The surface this binder covers runs from an exposed strand near the target's N-terminus, across a patch of tyrosines, and around to a helix and the loop that follows it. The target is a GyrI-like domain-containing protein from an unclassified Oceanotoga, and the binder is a 66-residue minibinder with three helices and a short strand.

Target sequence: MNMSPKFVRLESFNVLGFRYFGKNENNEISDLWTKFHLEIKKYKEFINKDKIGLCSKANINGDFEYICGIILNEEEKIDLKNMVSKKVISNDYIVFKHVGKVEKLDKTYEEIKKWFINSKVNFDDDYDFEYYGKGYKNDEDDSVIYIYYPIKNEDVLD

Starting binder: MPDLDPLLREVLERLGEVEAYDLETYERRRRAYNRRNGLPEDYTFTEEILRRYFDPGGRDRRRAAA

Backbone model:
């Protein structure tokens, strides 16, 4: 099925969570999420917040940074031990929808690649992120994840 | 014209959406940017650049387990 992505401009936000750096050759990102869920349960005010997986561009050795966490607005100044806080600057994005189990994400990323190859959209390869909100259903066939890629555009406010 | 489903609209509200727009608007803005920066109006990435970025075994090995 053809993808029908949406273009959006977002304000800046902060991500509070656990950081991984490496190649993810042994399911380290999955383990990171498991650790994060166990830790965040300790904080009732955060357990139901939407989740985000923030992925950086890989360096020349193929290592990349991944942060799994919750989204904080700019007024929320919360420091939790062993967690990092990263600001995502205001930017434009193209947004793709993933429907299905997490194990099918690789097929969705393949479809996104095909979409980009056939498009005239200049994406920024600095980072991307997965958004886990109300539609996410913990490995169910109708679960929804949204995937954001920053794009090059004119001015931020154009 | 792609319509936002209710789930995406709710997500965008939580992320602090400033604007939503379509491919036609993106292309118009890209051309304006290109003109301002002395580039050909239809300048875009080549297929080769995008293919290198998404090569097999790259960062497409991500798995989320939220």
């Amino acid at each position: 099925m053809n993808m029908s992505p949406k273009f959006v401009r977002l304000e800046s936000f902060n991500v509070l969570g656990f950081r991984y750096f490496g190649k993810n050759e042994n399911n380290e990102i999955s383990d990171l999420w498991t650790k994060f869920h166990l830790e965040i349960k300790k904080y009732k005010e955060f357990i139901n917040k939407d989740k985000i997986g923030l992925c950086s561009k890989a360096n020349i050795n193929g290592d990349f940074e991944y942060i799994c966490g919750i989204i904080l607005n700019e007024e929320e100044k919360i420091d939790l031990k062993n967690m990092v806080s990263k600001k995502v600057i205001s930017n434009d994005y193209i947004v793709f929808k993933h429907v299905g189990k997490v194990e099918k994400l690789d097929k969705t990323y393949e479809e996104i690649k095909k979409w980009f190859i056939n498009s005239k959209v200049n994406f920024d390869d600095d980072y991307d992120f997965e958004y886990y909100g109300k539609g996410y259903k913990n490995d169910e066939d109708d679960s929804v994840i949204y995937i954001y890629y920053p794009i090059k555009n004119e001015d931020v406010l154009d | 014209m792609p319509d936002l489903d209710p789930l995406l609209r709710e997500v965008l509200e939580r992320l602090g959406e400033v604007e939503a727009y379509d491919l036609e608007t993106y292309e118009r803005r890209r051309r304006a940017y290109n003109r301002r920066n002395g580039l050909p109006e239809d300048y875009t990435f080549t297929e080769e650049i995008l293919r290198r970025y998404f090569d097999p075994g790259g960062r497409d090995r991500r798995r989320a387990a939220a």

All the structures and binding outcomes here are computed, and none is measured. Each mutant is compared with the parent, the best design up to that point, and every swap is in the binder.

## Mutant 1: R59L

Think of R59L as neutral for predicted binding. The binder's loop residue Arg59 hydrogen-bonds to the backbone of target Ser56, whereas leucine rests against target Ala58. Binder Arg62 takes over the hydrogen bond, which may be why little changes. The parent stays.

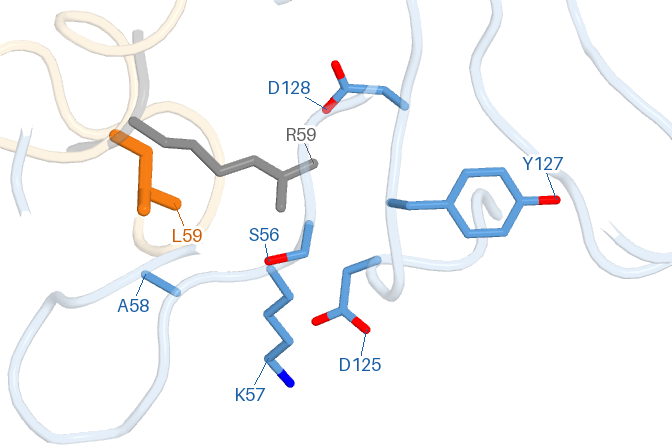
R59L near target Ser56, Lys57 and Ala58, with the old side chain gray, the new one orange and target residues blue. The close-ups each come from a single predicted structure, whose polar contacts are dashed; the discussion ignores those that don't recur across predictions.

## Mutant 2: G16N/Y26D

With G16N/Y26D, predicted binding drops sharply, and no reliable pose emerges. In the parent, Gly16 makes a backbone hydrogen bond with target Glu11, and Tyr26, in the second helix, lies against target Phe7, Val121 and Ile151. A short, charged aspartate plausibly suits that greasy site badly, though neither swap is tested alone.

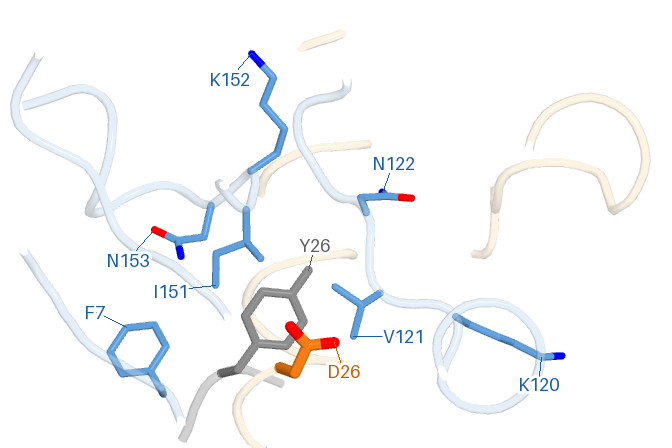
Y26D beside target Phe7, Val121 and Ile151.

## Mutant 3: L7R/E10V/E19Q/R63T

Compared with the parent, L7R/E10V/E19Q/R63T is predicted to reduce affinity, and its placement is uncertain. Binder Leu7 normally covers target Val144 and Tyr146, Glu10 pairs with target Lys134, Glu19 bonds through its backbone, and Arg63 is peripheral. Arginine and valine together may cost the first helix its charge match with that lysine.

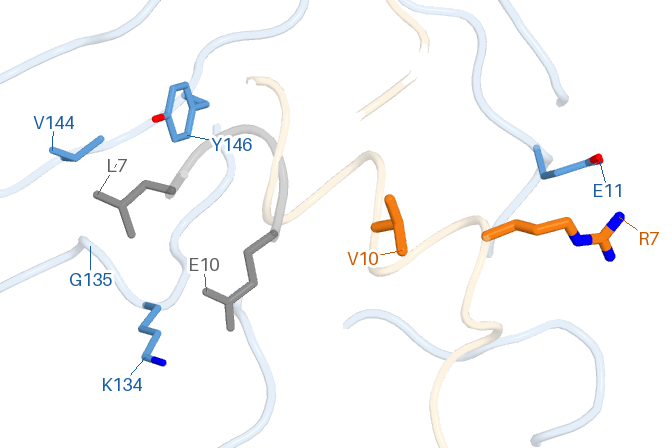
L7R and E10V, laid onto the parent's pose, near target Lys134, Val144 and Tyr146.

## Mutant 4: P2Q/D22F/Y53K

Consider P2Q/D22F/Y53K, which greatly worsens modelled binding and leaves no trustworthy pose. Binder Pro2 and Asp22 only graze the target, while Tyr53 in the third helix leans on target Phe123 and Asp125. Losing that ring is the natural suspect, but the other swaps could disturb the binder's fold.

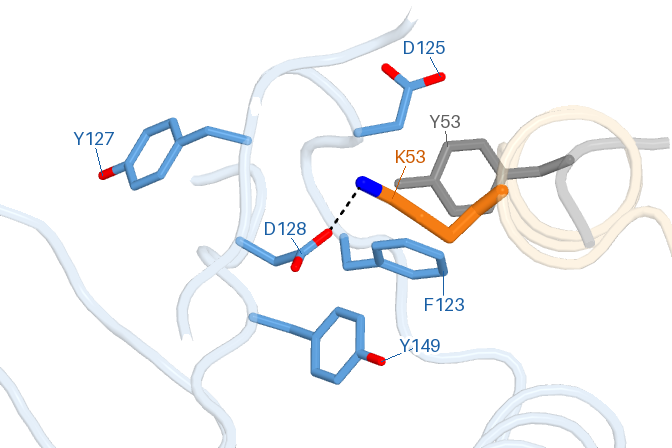
Y53K near target Phe123 and Asp125.

## Mutant 5: V11I/E19R/R29F/Y33F

Think of V11I/E19R/R29F/Y33F as a large downgrade to predicted binding, with no dependable pose. The parent's Val11 touches target Tyr131 and Tyr146, and its Arg29 and Tyr33 meet target Asn153. The phenylalanines remove polar groups there, and Arg19 puts a positive charge beside target Arg9. Either could hurt.

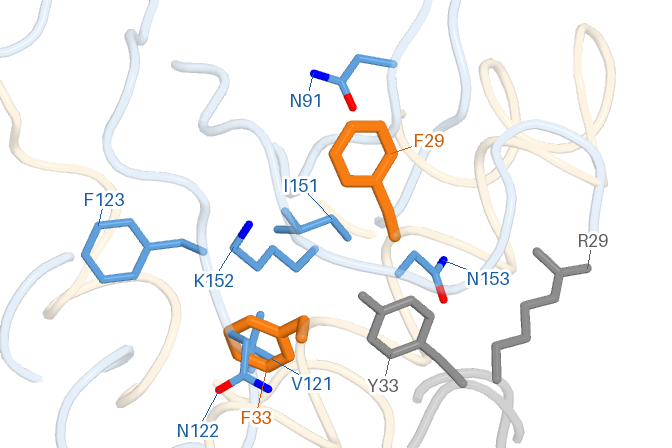
R29F and Y33F, laid onto the parent's pose, near target Ile151, Lys152 and Asn153.

## Mutant 6: L7E/E27L

For L7E/E27L, predicted binding is essentially unchanged. Binder Glu7 still reaches target Val144 and Tyr146, so the site seems not to insist on a hydrocarbon. Position 27 goes from brushing target Lys120 to no lasting contact, and binder Glu10 loses its salt bridge to target Lys134. The parent stays.

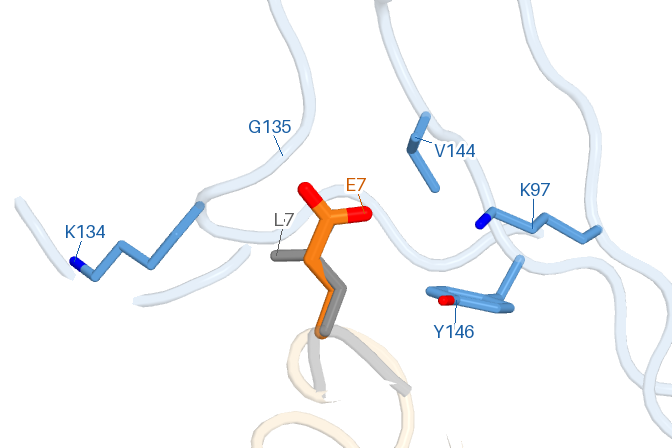
L7E beside target Val144 and Tyr146.

## Mutant 7: L15S/R29N/A32S

Against the parent, L15S/R29N/A32S is expected to lower affinity, and the pose becomes unreliable. Binder Leu15 fills a hydrophobic pocket lined by target Leu10, Phe13, Ile71, Phe129, Tyr131 and Tyr148. Serine would leave it largely empty, a likelier cause than shortening binder Arg29 or changing Ala32, which has no regular target contact.

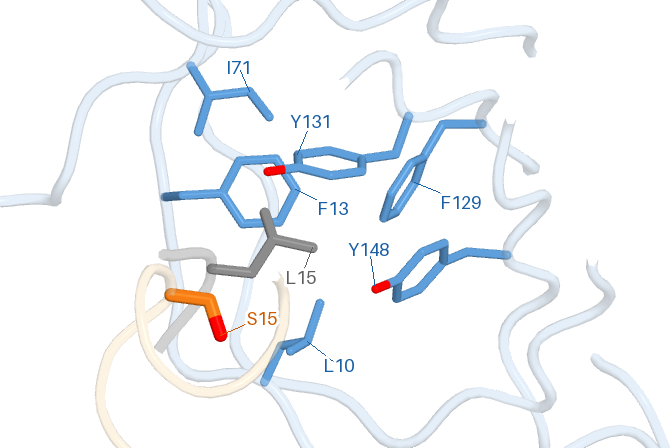
L15S among target Leu10, Phe13, Ile71, Phe129, Tyr131 and Tyr148.

## Mutant 8: Y33K/F45W/F54L

Consider Y33K/F45W/F54L, which leaves modelled binding about where it is. Binder Lys33 lies along target Glu154 and Asp155, and Trp45 keeps the backbone bond to target Asn122. Leu54 gives up the phenylalanine's contacts with target Phe116, Phe123 and Tyr149 but reaches Ile117. Gains and losses may cancel, and the parent stays.

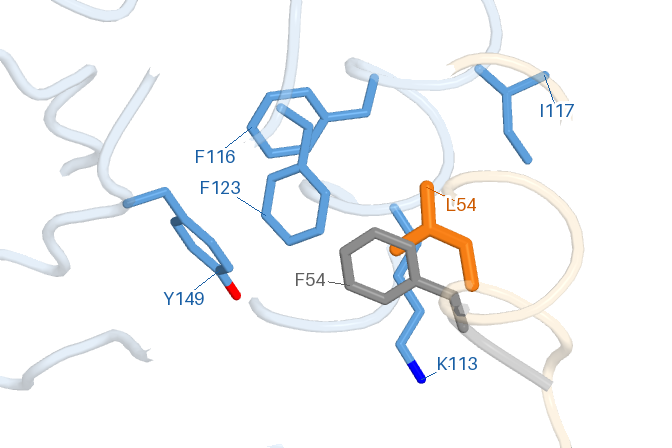
F54L near target Lys113, Phe116, Ile117 and Phe123.

## Mutant 9: V11E/P56E

Think of V11E/P56E as an upgrade to predicted binding. Like the valine, binder Glu11 lies against target Tyr131 and Tyr146, but it also hydrogen-bonds to Tyr148. Its methylenes can cover the rings while its carboxylate meets a hydroxyl. Position 56 stays off the target, so Glu11 is the likelier contributor, though it is not isolated. This becomes the parent.

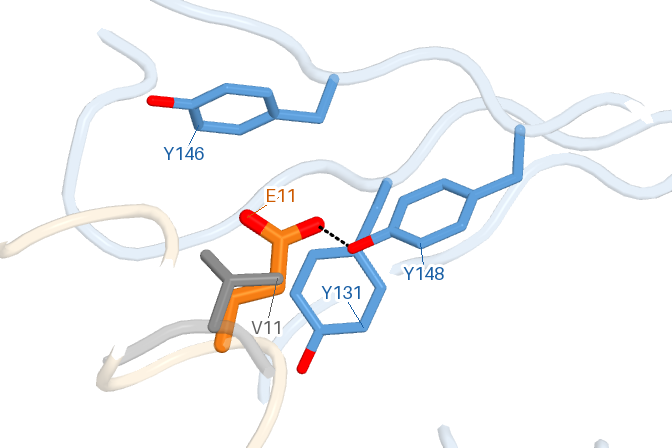
V11E among target Tyr131, Tyr146 and Tyr148.

## Mutant 10: A20L/Y26F/R30P

The predicted change for A20L/Y26F/R30P is a steep fall in binding. Binder position 20 remains marginal. Tyr26 and Arg30 lose their hydrogen bonds to the backbone of target Asn122 and Lys120, and Phe26 shifts toward target Tyr93 and Ile94. Proline probably also distorts the second helix.

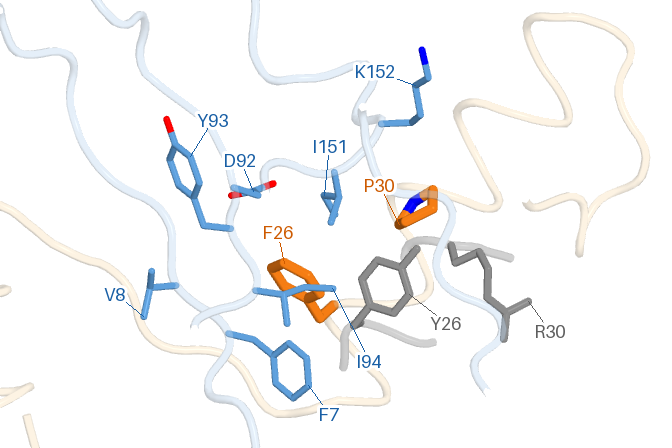
Y26F and R30P near target Phe7, Tyr93, Ile94 and Ile151.

## Mutant 11: E11D/R14Q/L15Q

Relative to the parent, E11D/R14Q/L15Q is predicted to reduce affinity. The shorter Asp11 misses target Tyr148 and sits near the like-charged target Asp50, whose salt bridge with binder Arg14 is gone. Gln14 and Gln15 hydrogen-bond to target Lys134 and Tyr131, but that apparently cannot make up for these losses and the vacated leucine pocket.

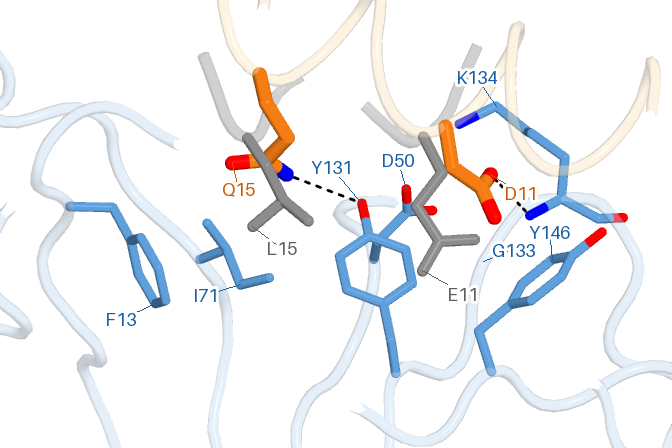
E11D and L15Q near target Phe13, Asp50, Ile71 and Tyr131.

## Mutant 12: E17A

Consider E17A, which improves modelled binding and is carried forward. Either side chain at this loop position only skims target Arg9 and Leu10. Elsewhere, binder Leu7 regains target Tyr146, while binder Glu11 and Leu12 pack less against target Tyr148. The swap earns the credit, but the contacts do not explain it.

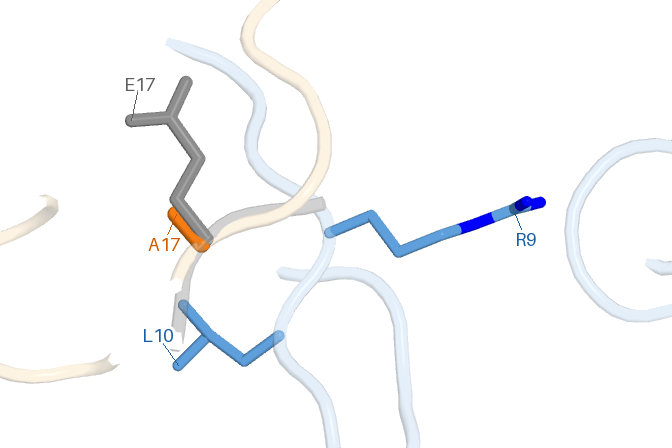
E17A beside target Arg9 and Leu10.

## Mutant 13: G16N/T44V/F45L

Think of G16N/T44V/F45L as a step up in predicted binding. Binder Val44 adds target Val121 to the threonine's contacts, and Leu45 moves from target Asn122 and Lys152 to Phe123 and Asp125, so a better hydrophobic fit is plausible. Asn16 hardly touches the target, and its tolerance here points toward Y26D in mutant 2. All three swaps enter the parent.

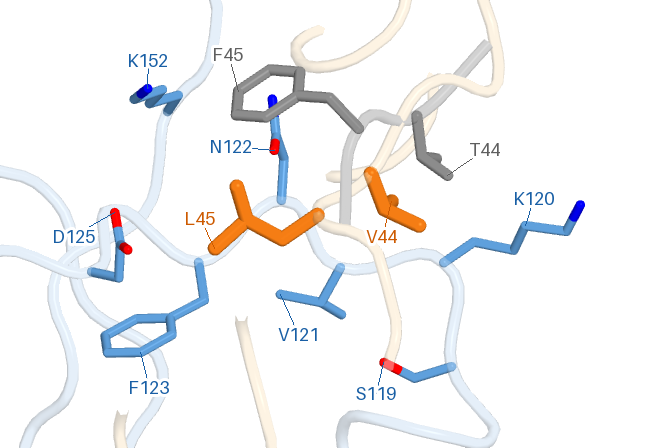
T44V and F45L along target Lys120, Val121, Asn122 and Phe123.

## Mutant 14: V18D/L45N

For V18D/L45N, predicted binding decreases. Binder Asp18 keeps its backbone pairing with target Arg9 but brings a negative charge close to target Glu11, and the adjacent backbone bond from binder Glu19 disappears. Asn45 trades packing on target Phe123 for hydrogen bonds. Both swaps replace a hydrophobic surface, and either may be responsible.

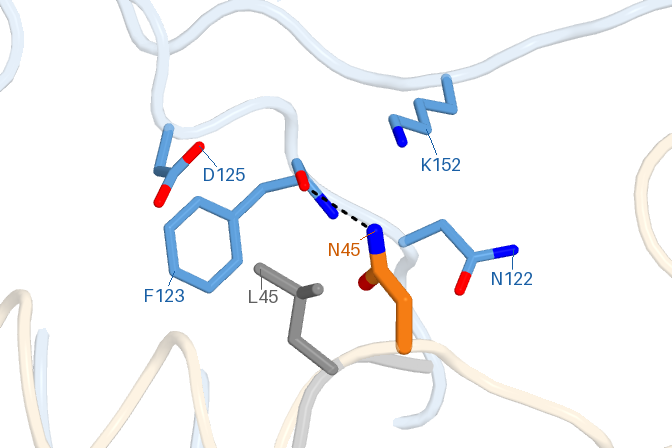
L45N near target Asn122, Phe123 and Asp125.

## Mutant 15: L23M/R30G/A65G

Compared with the parent, L23M/R30G/A65G is predicted to preserve affinity. Binder Met23 extends beyond target Phe7 to Trp115 and Val121, and the backbone of Gly65 bonds to target His37. Gly30 forfeits the hydrogen bond to target Lys120, so that bond seems dispensable, or its loss is offset. The parent stays.

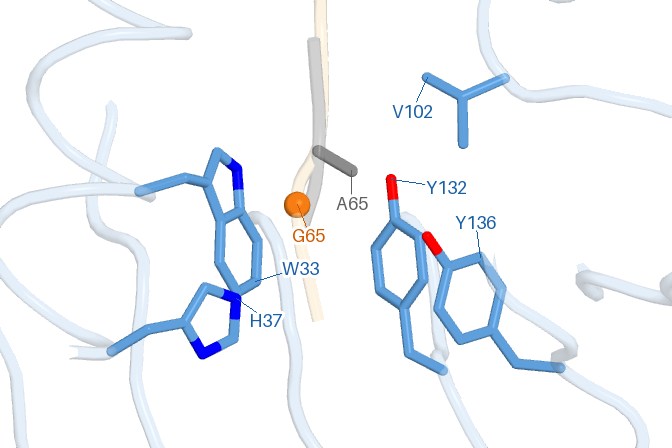
A65G near target Trp33 and His37.

## Mutant 16: L4F

Consider L4F, which makes little difference to modelled binding. Leucine and phenylalanine both rest on target Lys6, and the larger ring finds no new partner, suggesting that extra bulk near the binder's N-terminus buys little. The parent stays.

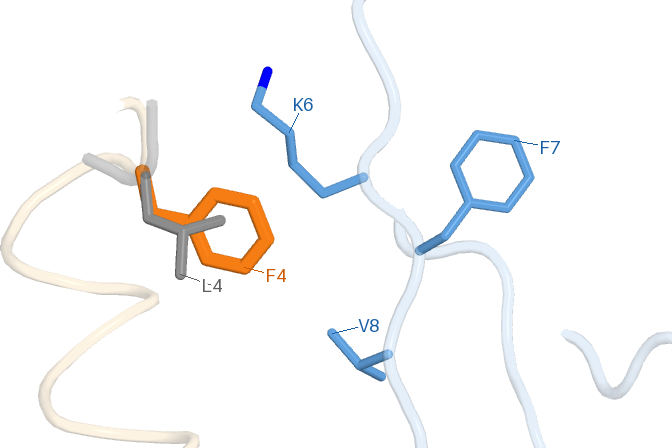
L4F beside target Lys6.

## Mutant 17: L12P/E19K/L50A

Think of L12P/E19K/L50A as a severe downgrade to predicted binding. Pro12 loses target Val8 and probably disrupts the first helix, while binder Asp5 lets go of target Lys97 and Tyr146. Lys19 retains the backbone pairing with target Arg9. Ala50 keeps target Phe123 but falls short of Phe116 and Ile117. The damage may be shared.

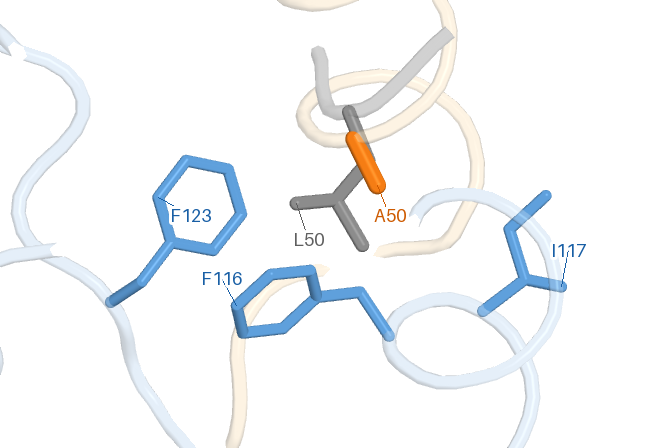
L50A near target Phe116, Ile117 and Phe123.

## Mutant 18: L7I/Y21F/L50V/A64S

The predicted change for L7I/Y21F/L50V/A64S is an increase in binding. Binder Ile7 keeps the leucine's contacts, and Ser64 stays peripheral. Phe21 still pairs and packs with target Phe7, though it sheds hydrogen bonds to target Asp92 and Asn153. Val50 holds only target Ile117, while binder Phe54 gains target Tyr109. These contacts offer no clear explanation, but all four swaps enter the parent.

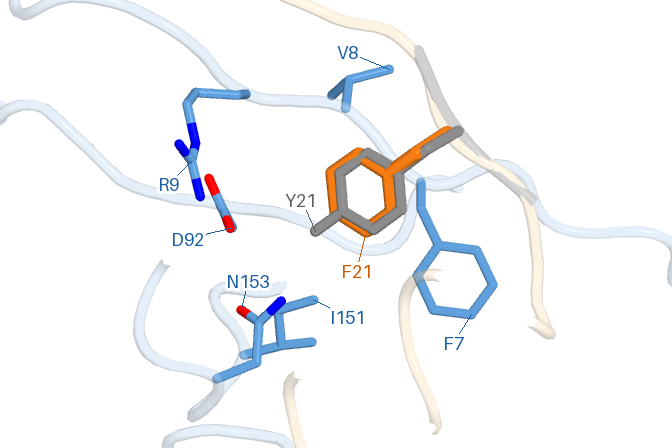
Y21F near target Phe7, Val8, Asp92 and Asn153.

## Mutant 19: Y33S

Against the parent, Y33S is expected to reduce affinity. Binder Tyr33 lies across target Lys152, Asn153 and Glu154, a stretch that serine scarcely reaches. Since lysine is tolerated here in mutant 8, albeit alongside other swaps, reach may matter more than aromaticity. The parent stays.

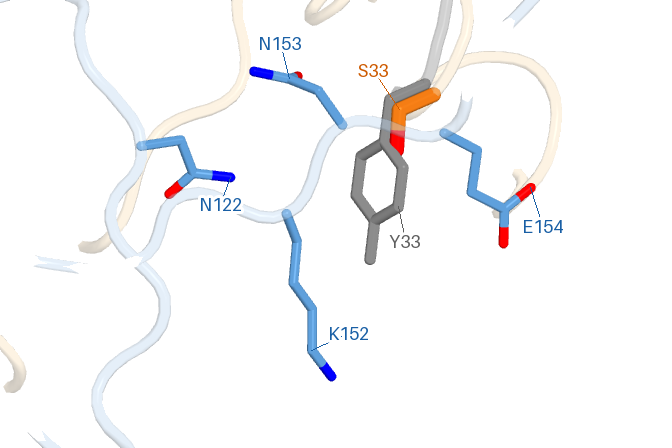
Y33S near target Lys152, Asn153 and Glu154.

## What this target wants

The best design is mutant 18, predicted to bind far better than the start, with a confidently modelled interface. It carries L7I/V11E/G16N/E17A/Y21F/T44V/F45L/L50V/P56E/A64S.

Final binder: MPDLDPILREELERLNAVEAFDLETYERRRRAYNRRNGLPEDYVLTEEIVRRYFDEGGRDRRRSAA

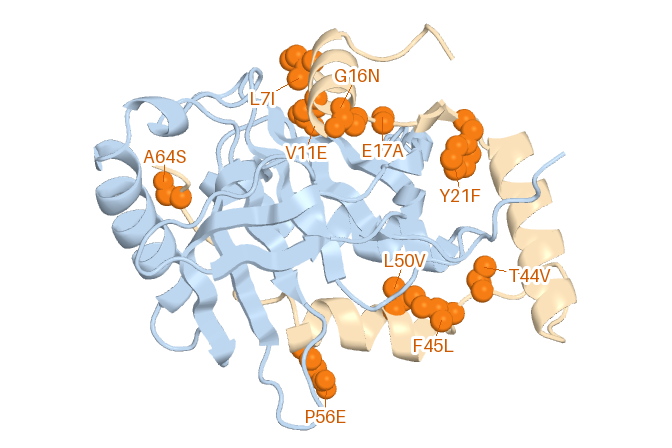
The final complex, with the target pale blue, the binder pale orange and side chains that differ from the start as orange spheres.

The predictions favor a first helix that sets Leu15 into the hydrophobic pocket and Glu11 against the target's tyrosines, with Glu10 and Arg14 matched to target Lys134 and Asp50. The binder's strand should pair with target Phe7 and Arg9, presenting valine at 18 and an aromatic ring at 21. In the second helix they favor Tyr26, which both packs and hydrogen-bonds, and a long side chain at 33. Aliphatic residues at binder positions 44, 45 and 50, together with Tyr53 and Phe54, cover the target from Lys113 to Asp125.

They disfavor designs with prolines inside the first two helices, polar residues at 15, aspartate at 11, 18 or 26, or a very small side chain at 33 or 50. Most of these swaps appear only in combination, so the evidence is most direct for keeping Tyr33 over serine and choosing alanine over glutamate at 17.